User: The target is an ArsR family transcriptional regulator from Euryarchaeota: MYFAIPDSAKDVLEALVEKDGISSRSIAEKINMPDRTVRYALKILKSRDLVIMKIILGDTRKRIYTVNREVLENDRKLYKSRL

The starting antibody Fv, numbered sequentially along its heavy (HC) and light (LC) chains, is: VH: DVQLQESGPSLVKPSQTLSLTCSVTGDPVRFRRFSWIRKFPGNRLEYMGFVDFFGVTYYNPSLKSRISITRDTSKNQYYLDLNSVTTEDTATYYCANNQFAYWGQGTLVTVSA VL: DIVLTQSPATLSVTPGNSVSLSCRASQSVLLELHWYQQKSHESPRLLIKYASVRESGIPSRFSGSGSGTDFTLSINSVETEDFGMYFCQQGMTNPKTFGGGTKLEIK

Modelled complex:
């Protein structure tokens, strides 16, 4: 699961662990990754429940992303036990 | 601002364990993934594996479980052990961070009787 | 494993001319393709990440293009400091793999 994601998704995940609760554009700027690559990476991370999308009140179109730390920790332990 | 430097023996005998250290200085490394890569004579590069900030490891199956990557985050050091080496393991060994934006200088390890 | 095939193996060029280096993947790597330069006795240097994004400090004469399986590194007006080896690398699947390299040399 964790090891089956591309490097772009891993880099986005690591960026969010460092600075949680930021937009896809902020991620793209932080790690110098194309916007479309960041959005693709976030789609992968959401589909694996590693990242949660939240909508900020006031501007209902502003999306931020946070790490699902419980899922990340469980996936990491499960994979390590298979090695 | 991140600097990596490999260290360890330059000569190892067949059947022994090759042990290398990657020392990291500069910016914080706790949120980074660190990899070992080697370059054989003839310019062929081989990805060996990584350890991430959670301590999770990945090893290239080509190394047939001879590889171990560990870390000591209090020392900002990352370690490579390669067991049961042969002359085919003669290469320049590099450590690199995620996205391979920062590489160490490389250390040539020769495996010879 | 995803095989990356670089061509040509050697590219001879007169400084000031422009060149293109090819990297082809055995299956799609989407945009997870990166380019490195390695000069004699030096470590690899990241030039282009995610097919087209220049790394900080890389001159604008370097550019990358492509997606999926076909990728190109372009160097406009080659300078003498550009001679050396160039490698592509895919980050789509583990194990990460590198191309066999293209040697850029003076004509």
């Amino acid at each position: 699961m964790y090891f089956a994601i591309p490097d772009s998704a891993k880099d986005v995940l690591e960026a969010l662990v460092e600075k949680d609760g930021i937009s896809s554009r902020s991620i793209a700027e932080k790690i110098n990754m194309p916007d479309r690559t960041v959005r693709y990476a976030l789609k992968i991370l959401k589909s694996r429940d590693l990242v949660i999308m939240k909508i900020i009140l006031g501007d209902t179109r502003k999306r931020i992303y946070t790490v699902n730390r419980e899922v990340l920790e469980n996936d990491r332990k499960l994979y390590k036990s298979r090695l | 601002d991140v600097q990596l430097q490999e260290s360890g023996p330059s000569l190892v005998k067949p059947s022994q364990t090759l042990s290398l250290t990657c020392s990291v200085t500069g910016d914080p490394v706790r949120f980074r993934r660190f990899s070992w890569i080697r370059k054989f004579p003839g310019n062929r590069l081989e990805y060996m594996g990584f350890v991430d900030f959670f301590g999770v490891t990945y090893y290239n199956p080509s190394l047939k479980s001879r590889i171990s990557i560990t870390r000591d985050t209090s020392k900002n050091q990352y370690y490579l052990d390669l067991n049961s080496v042969t002359t085919e393991d003669t290469a320049t060994y590099y450590c690199a961070n995620n996205q391979f934006a920062y590489w160490g200088q490389g250390t040539l390890v020769t495996v010879s009787a | 494993d995803i095989v990356l095939t670089q061509s040509p193996a050697t590219l001879s060029v007169t400084p000031g001319n422009s060149v293109s280096l090819s990297c082809r993947a055995s299956q799609s790597v989407l945009l997870e393709l990166h380019w490195y330069q390695q000069k004699s006795h030096e470590s690899p240097r990241l030039l282009i990440k995610y097919a087209s994004v220049r790394e900080s400090g890389i001159p604008s004469r370097f550019s990358g293009s492509g997606s999926g399986t076909d990728f190109t590194l372009s160097i406009n007006s080659v300078e003498t400091e550009d001679f050396g080896m160039y490698f592509c690398q895919q980050g789509m699947t583990n194990p990460k793999t590198f191309g066999g390299g293209t040697k850029l040399e003076i004509k």

Model: All structures and binding changes here are computed predictions, not measurements.

User: The first trial puts serine in place of HC Phe31, tyrosine in place of HC Arg33, leucine in place of HC Val56 and histidine in place of LC Glu32. The originals contact, respectively, target Val17; Lys10, Asp11 and Glu14; Tyr2, Phe3 and Arg76; and Pro6 and Ser8. Should these mutations enter affinity maturation?

Model: No; they are predicted to undermine binding. The pose shifts, and although LC His32 still bonds to target Ser8, HC Tyr33 loses the salt bridges to target Asp11 and Glu14, a likely cost.

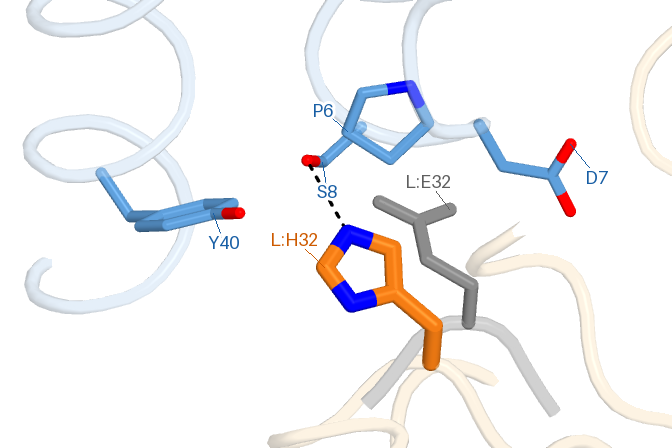
Histidine (orange) in place of LC Glu32 (gray), with target Pro6, Ser8 and Tyr40 (blue). Each close-up shows one of several predicted models, with close polar atoms joined by dashes; some don't hold up in repeat predictions, and the text doesn't count them.

User: Imagine glutamate in place of HC Asp52, tyrosine in place of HC Phe53, phenylalanine in place of HC Tyr58 and glycine in place of HC Asn98. The originals meet target Tyr2, Val17, Phe3 and, faintly, Asp11 and Glu14. How does affinity compare?

Model: Predicted affinity is lower than the incumbent's. The hydrogen bond to target Tyr2 disappears and the Val17 and Phe3 contacts fade, probably loosening this hydrophobic edge.

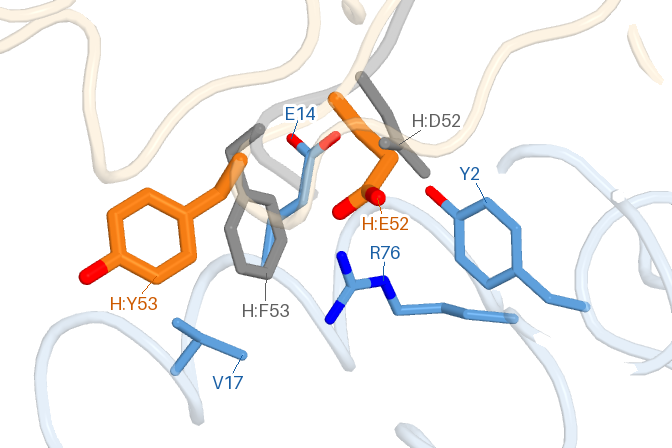
HC Glu52 and Tyr53 mutations, with target Tyr2 and Val17.

User: Does histidine in place of HC Arg33 and LC Gly91, with leucine in place of LC Lys49, make a better binder? The arginine pairs with target acids, the glycine bonds to target Asp7's backbone, and the lysine touches target Asn32.

Model: A far worse one, by prediction. No reliable pose emerges; lost charge pairing or crowding could be responsible.

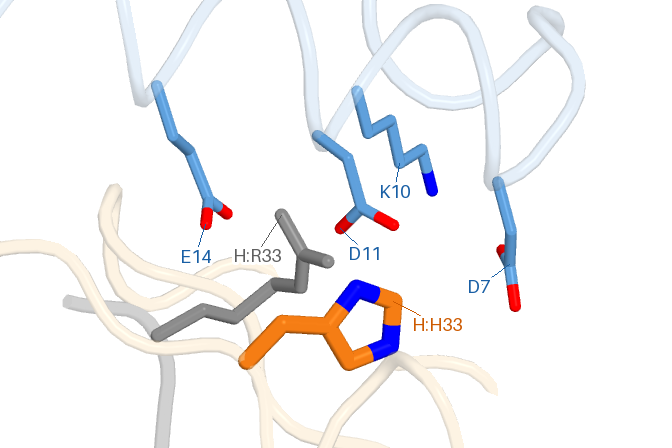
The HC His33 mutation, with target Asp11 and Glu14.

User: With leucine in place of HC Phe50 and methionine in place of HC Tyr58, both against target Phe3, is binding tightened or loosened?

Model: Neither, as modelled, so the incumbent stays. Leucine loses contact, but methionine still covers target Phe3, which may suffice.

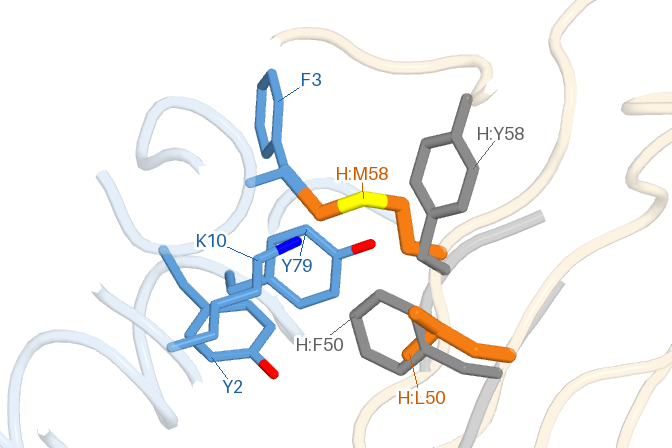
HC Leu50 and Met58 mutations, with target Tyr2 and Phe3.

User: Does histidine in place of HC Phe31, beside target Val17, with tryptophan in place of LC Gly91, beside target Asp7, enhance binding?

Model: No, predicted binding falls sharply, leaving no dependable pose. Tryptophan may be too bulky where the backbones meet.

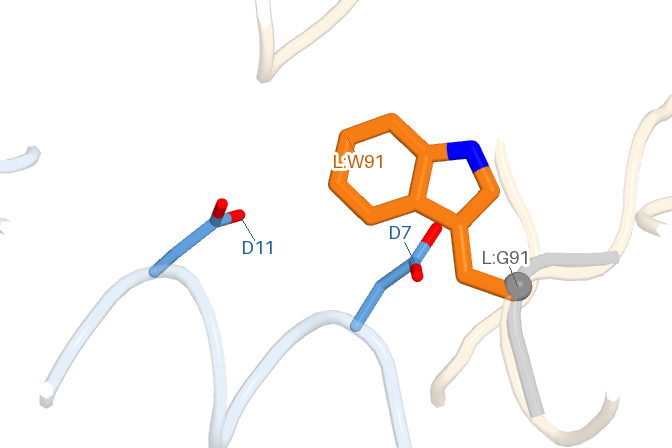
The LC Trp91 mutation overlaid on the earlier pose, with target Asp7 and Asp11.

User: What about leucine in place of HC Phe54 and isoleucine in place of HC Val56? The former touches target Leu72 and Arg76, the latter target Tyr2, Phe3 and Arg76.

Model: Expect stronger binding; this becomes the incumbent. Leucine adds target Tyr2, and isoleucine trades target Arg76 for Tyr79. Together, these branched side chains seem to fit the aromatic patch better.

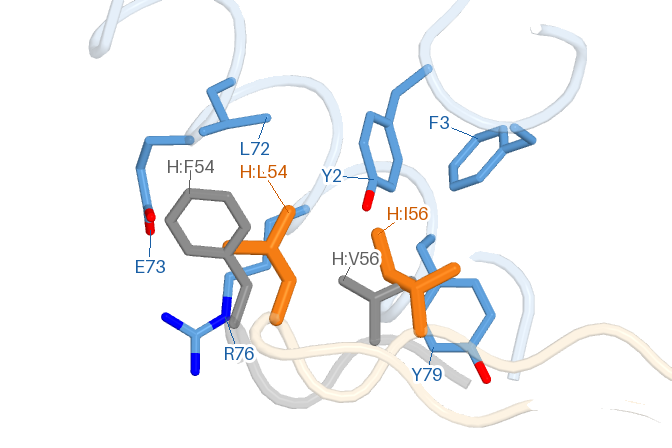
HC Leu54 and Ile56 mutations, with target Tyr2, Phe3, Leu72 and Tyr79.

User: Should leucine in place of HC Phe31, arginine in place of LC Leu31 and proline in place of LC Met92 go forward? The phenylalanine touches target Val17 and Glu18; the others graze target Arg36, Pro6 and Tyr40.

Model: No; modelled binding weakens. Arginine probably repels target Arg36, and proline may distort its loop, since LC Gly91 loses its backbone bond.

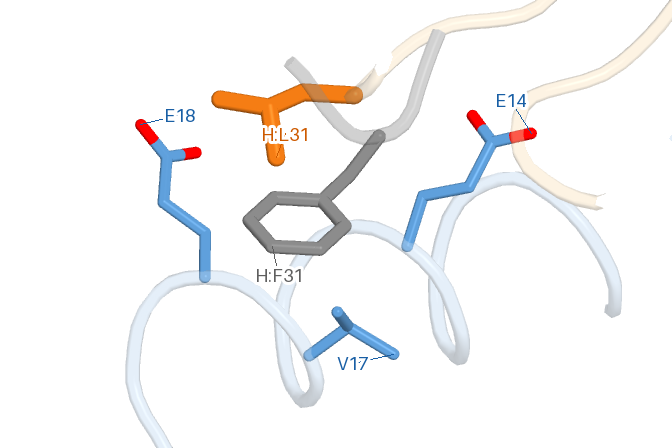
The HC Leu31 mutation, with target Glu14, Val17 and Glu18.

User: Imagine tryptophan in place of HC Phe50, lysine in place of LC Gly91 and phenylalanine in place of LC Met92. The glycine bonds to target Asp7; the others brush target Lys10, Pro6 and Tyr40. How does affinity compare?

Model: It is predicted to be lower. The new lysine pairs with target Asp7, but LC Lys96 stops resting against that acid, suggesting competition.

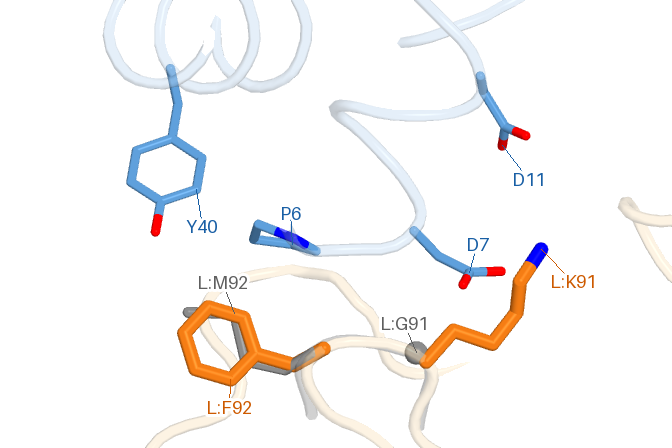
LC Lys91 and Phe92 mutations, with target Pro6 and Asp7.

User: Take leucine in place of HC Arg33, arginine in place of HC Leu54, proline in place of HC Gly55 and asparagine in place of LC Tyr50. The originals meet, respectively, target Asp11 and Glu14; Tyr2, Leu72 and Arg76; Tyr79, faintly; and Asp11, Met33 and Pro34. Better or worse?

Model: Far worse, by prediction, without a trustworthy pose. Removing both partners of target Asp11 plausibly contributes.

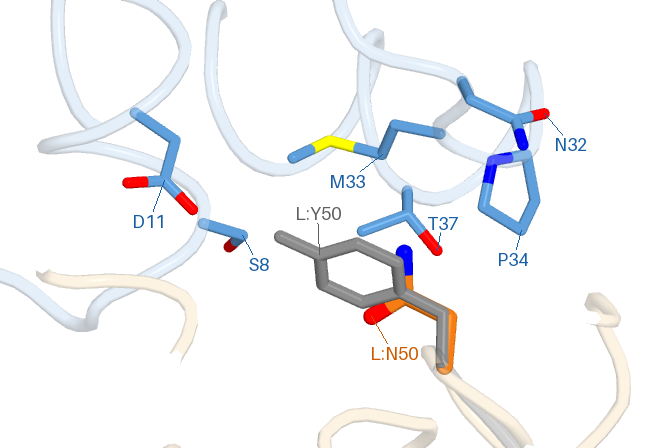
The LC Asn50 mutation overlaid on the earlier pose, with target Asp11, Met33 and Pro34.

User: Next come tryptophan in place of HC Asp52, arginine in place of HC Gly55, serine in place of HC Thr57 and asparagine in place of LC Met92. Aspartate bonds to target Tyr2 and threonine to target Tyr79; the others make glancing contacts. Tighter or looser?

Model: Looser, as modelled. Tryptophan reaches target Leu13 and Glu14, but both tyrosine bonds vanish and arginine approaches target Lys80, probably outweighing that gain.

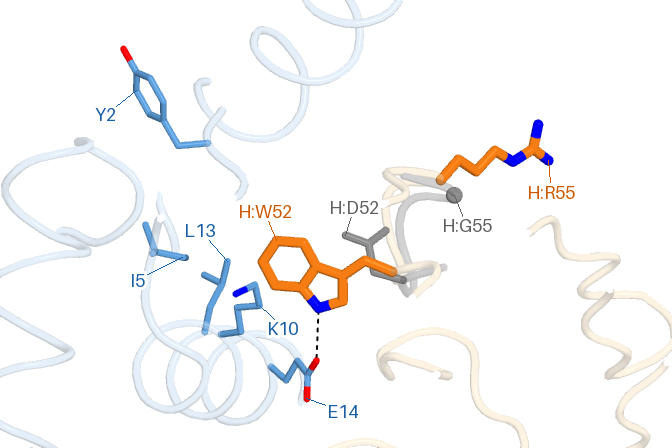
HC Trp52 and Arg55 mutations, with target Tyr2, Leu13 and Glu14.

User: Do lysine in place of HC Arg32, asparagine in place of HC Asp52 and LC Leu31, and histidine in place of LC Glu32 enhance binding? The originals meet target Glu18; Tyr2; Arg36, faintly; and Pro6 and Ser8.

Model: Yes, predicted binding improves, making this the incumbent. HC Lys32 loses the salt bridge and HC Asn52 keeps its hydrogen bond. LC Asn31 bonds to target Thr37 and LC His32 adds target Tyr40, which may together explain the gain.

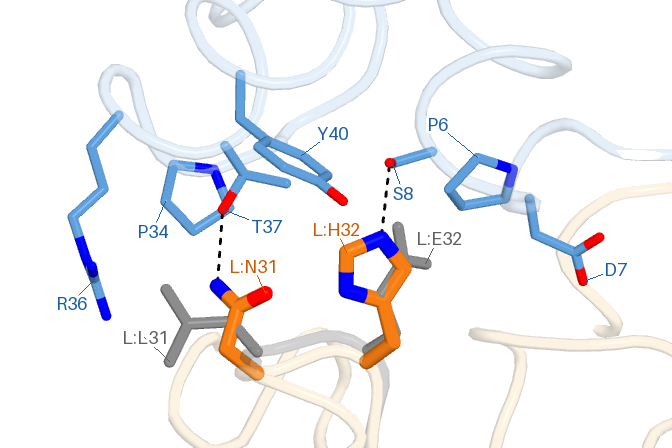
LC Asn31 and His32 mutations, with target Ser8, Thr37 and Tyr40.

User: What would you expect from tyrosine in place of HC Phe31, now without stable contact, and serine in place of LC Asn31, bonded to target Thr37?

Model: Expect weaker binding. Neither new residue engages the target; serine is probably too short for that bond.

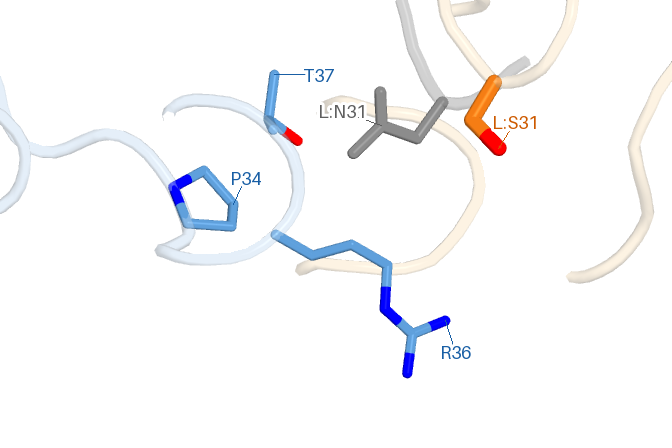
The LC Ser31 mutation, with target Thr37.

User: Should tyrosine in place of HC Arg33 and glutamine in place of HC Phe53 advance? The arginine bridges target Asp11 and Glu14; the phenylalanine covers target Glu14, Val17 and Leu72.

Model: No; computed binding drops steeply and the pose becomes uncertain, probably because charged and hydrophobic anchors go together.

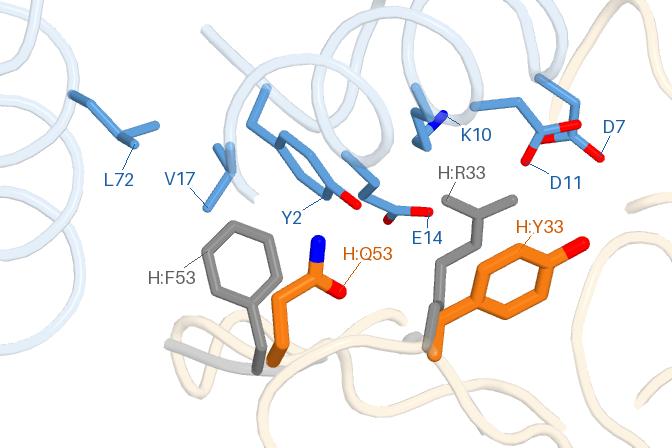
HC Tyr33 and Gln53 mutations overlaid on the earlier pose, with target Asp11, Glu14 and Val17.

User: Imagine isoleucine in place of that same HC Phe53, phenylalanine in place of LC Leu30, on target Tyr40, and proline in place of LC Met92, on target Pro6. How does affinity compare?

Model: Predicted affinity is much lower. LC Phe30 adds target Arg36, but isoleucine loses target Val17 and Leu72, suggesting the original ring's reach matters. Proline may also contribute.

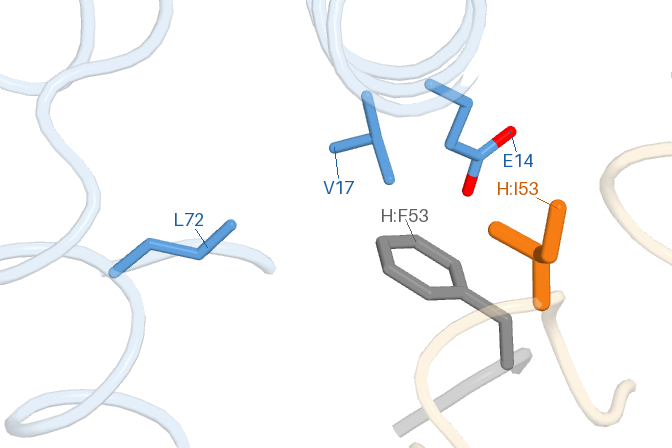
The HC Ile53 mutation, with target Glu14, Val17 and Leu72.

User: Is the binder better with tyrosine in place of LC Gly91 and serine in place of LC Lys96, both partners of target Asp7?

Model: It is predicted to be worse. Tyrosine preserves the backbone bond, so the lost lysine salt bridge is the likelier cause.

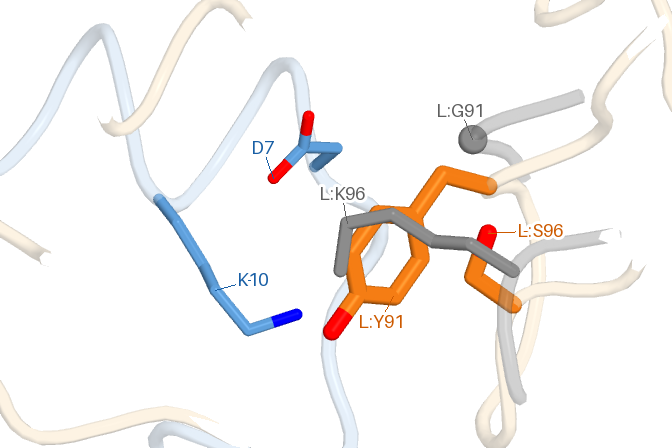
LC Tyr91 and Ser96 mutations, with target Asp7 and Lys10.

User: Consider tyrosine in place of HC Phe31, aspartate in place of HC Asn52, and serine in place of HC Gln99 and LC Gly91. The phenylalanine lacks stable contact; the others bond to target Tyr2, Ile31 and Asp7. Tighter or looser?

Model: Seemingly neither in the prediction; the incumbent stays. The bonds to target Tyr2 and Asp7 persist at these positions, and tyrosine's contact with target Val17 may offset losing Ile31.

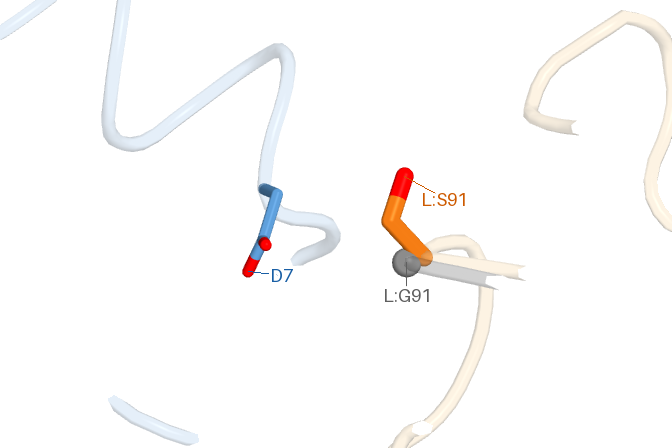
The LC Ser91 mutation, with target Asp7.

User: Do histidine in place of HC Phe50, glycine in place of HC Asn98, and valine in place of LC Leu30 and LC Tyr50 enhance binding? Their partners include target Tyr2, Asp11, Glu14, Pro34 and Tyr40.

Model: No, modelled binding is greatly reduced. All these positions disengage and the pose shifts, probably because the smaller side chains cannot reach.

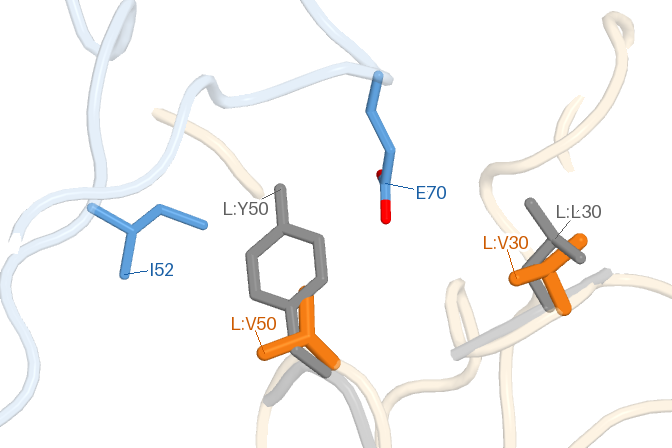
LC Val30 and Val50 mutations, with the old binder overlaid on the new pose near target Ile52 and Glu70.

User: What about tryptophan in place of HC Phe34, serine in place of HC Gln99 and aspartate in place of LC Asn94? The phenylalanine has no regular partner, the glutamine bonds to target Ile31, and the asparagine grazes target Phe3 and Lys10.

Model: Expect stronger binding; this becomes the incumbent. Aspartate pairs with target Lys10 despite nearby Asp7, while HC Arg33 gains target Asp7 and HC Lys32 gains target Glu18. These salt bridges probably help; contacts reveal no role for tryptophan.

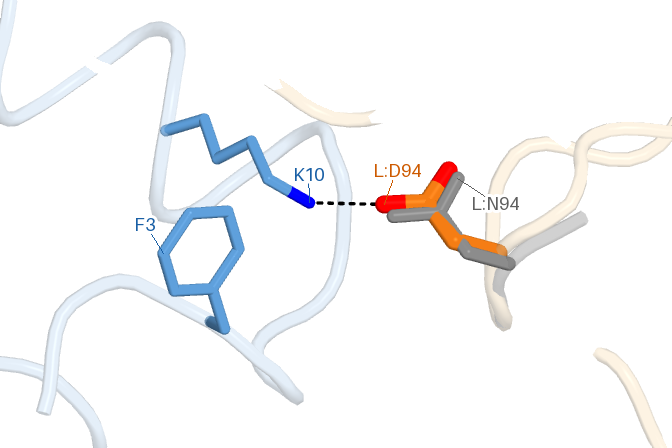
The LC Asp94 mutation, with target Phe3 and Lys10.

User: Which design is best overall, and what does this target want?

Model: The incumbent, predicted to bind far better than the start, carries HC Lys32, Trp34, Asn52, Leu54, Ile56 and Ser99, plus LC Asn31, His32 and Asp94: VH: DVQLQESGPSLVKPSQTLSLTCSVTGDPVRFKRWSWIRKFPGNRLEYMGFVNFLGITYYNPSLKSRISITRDTSKNQYYLDLNSVTTEDTATYYCANNSFAYWGQGTLVTVSA VL: DIVLTQSPATLSVTPGNSVSLSCRASQSVLNHLHWYQQKSHESPRLLIKYASVRESGIPSRFSGSGSGTDFTLSINSVETEDFGMYFCQQGMTDPKTFGGGTKLEIK

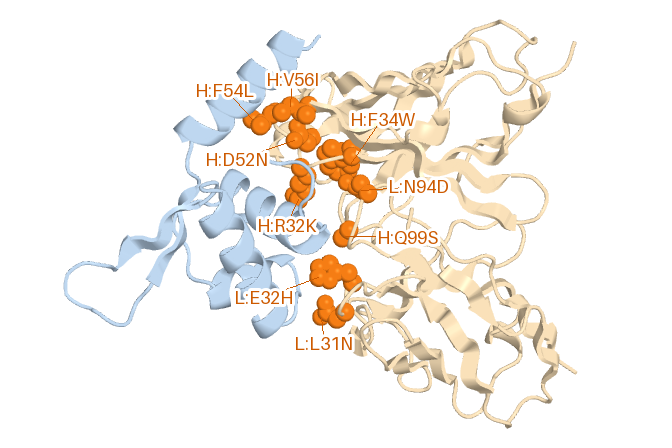
The final complex, with the target pale blue, the binder pale orange and mutated side chains as orange spheres.

Mutations come in groups, so individual roles are inferred. The predictions favor complementary charges along the target helix bearing Asp7, Lys10, Asp11 and Glu14, supplied by HC Arg33, LC Lys96 and LC Asp94. They favor aromatic HC Phe53 over target Val17 and Leu72, aliphatic HC Leu54 and Ile56 alongside, and LC Tyr50 against target Met33 and Pro34. Hydrogen bonds from LC Asn31, LC His32 and HC Thr57 suit target Thr37, Ser8 and Tyr79. They disfavor replacing HC Arg33, shrinking those aromatic anchors, adding bulk at LC Gly91, putting proline at LC Met92, or placing positive charge beside target Arg36 or Lys80.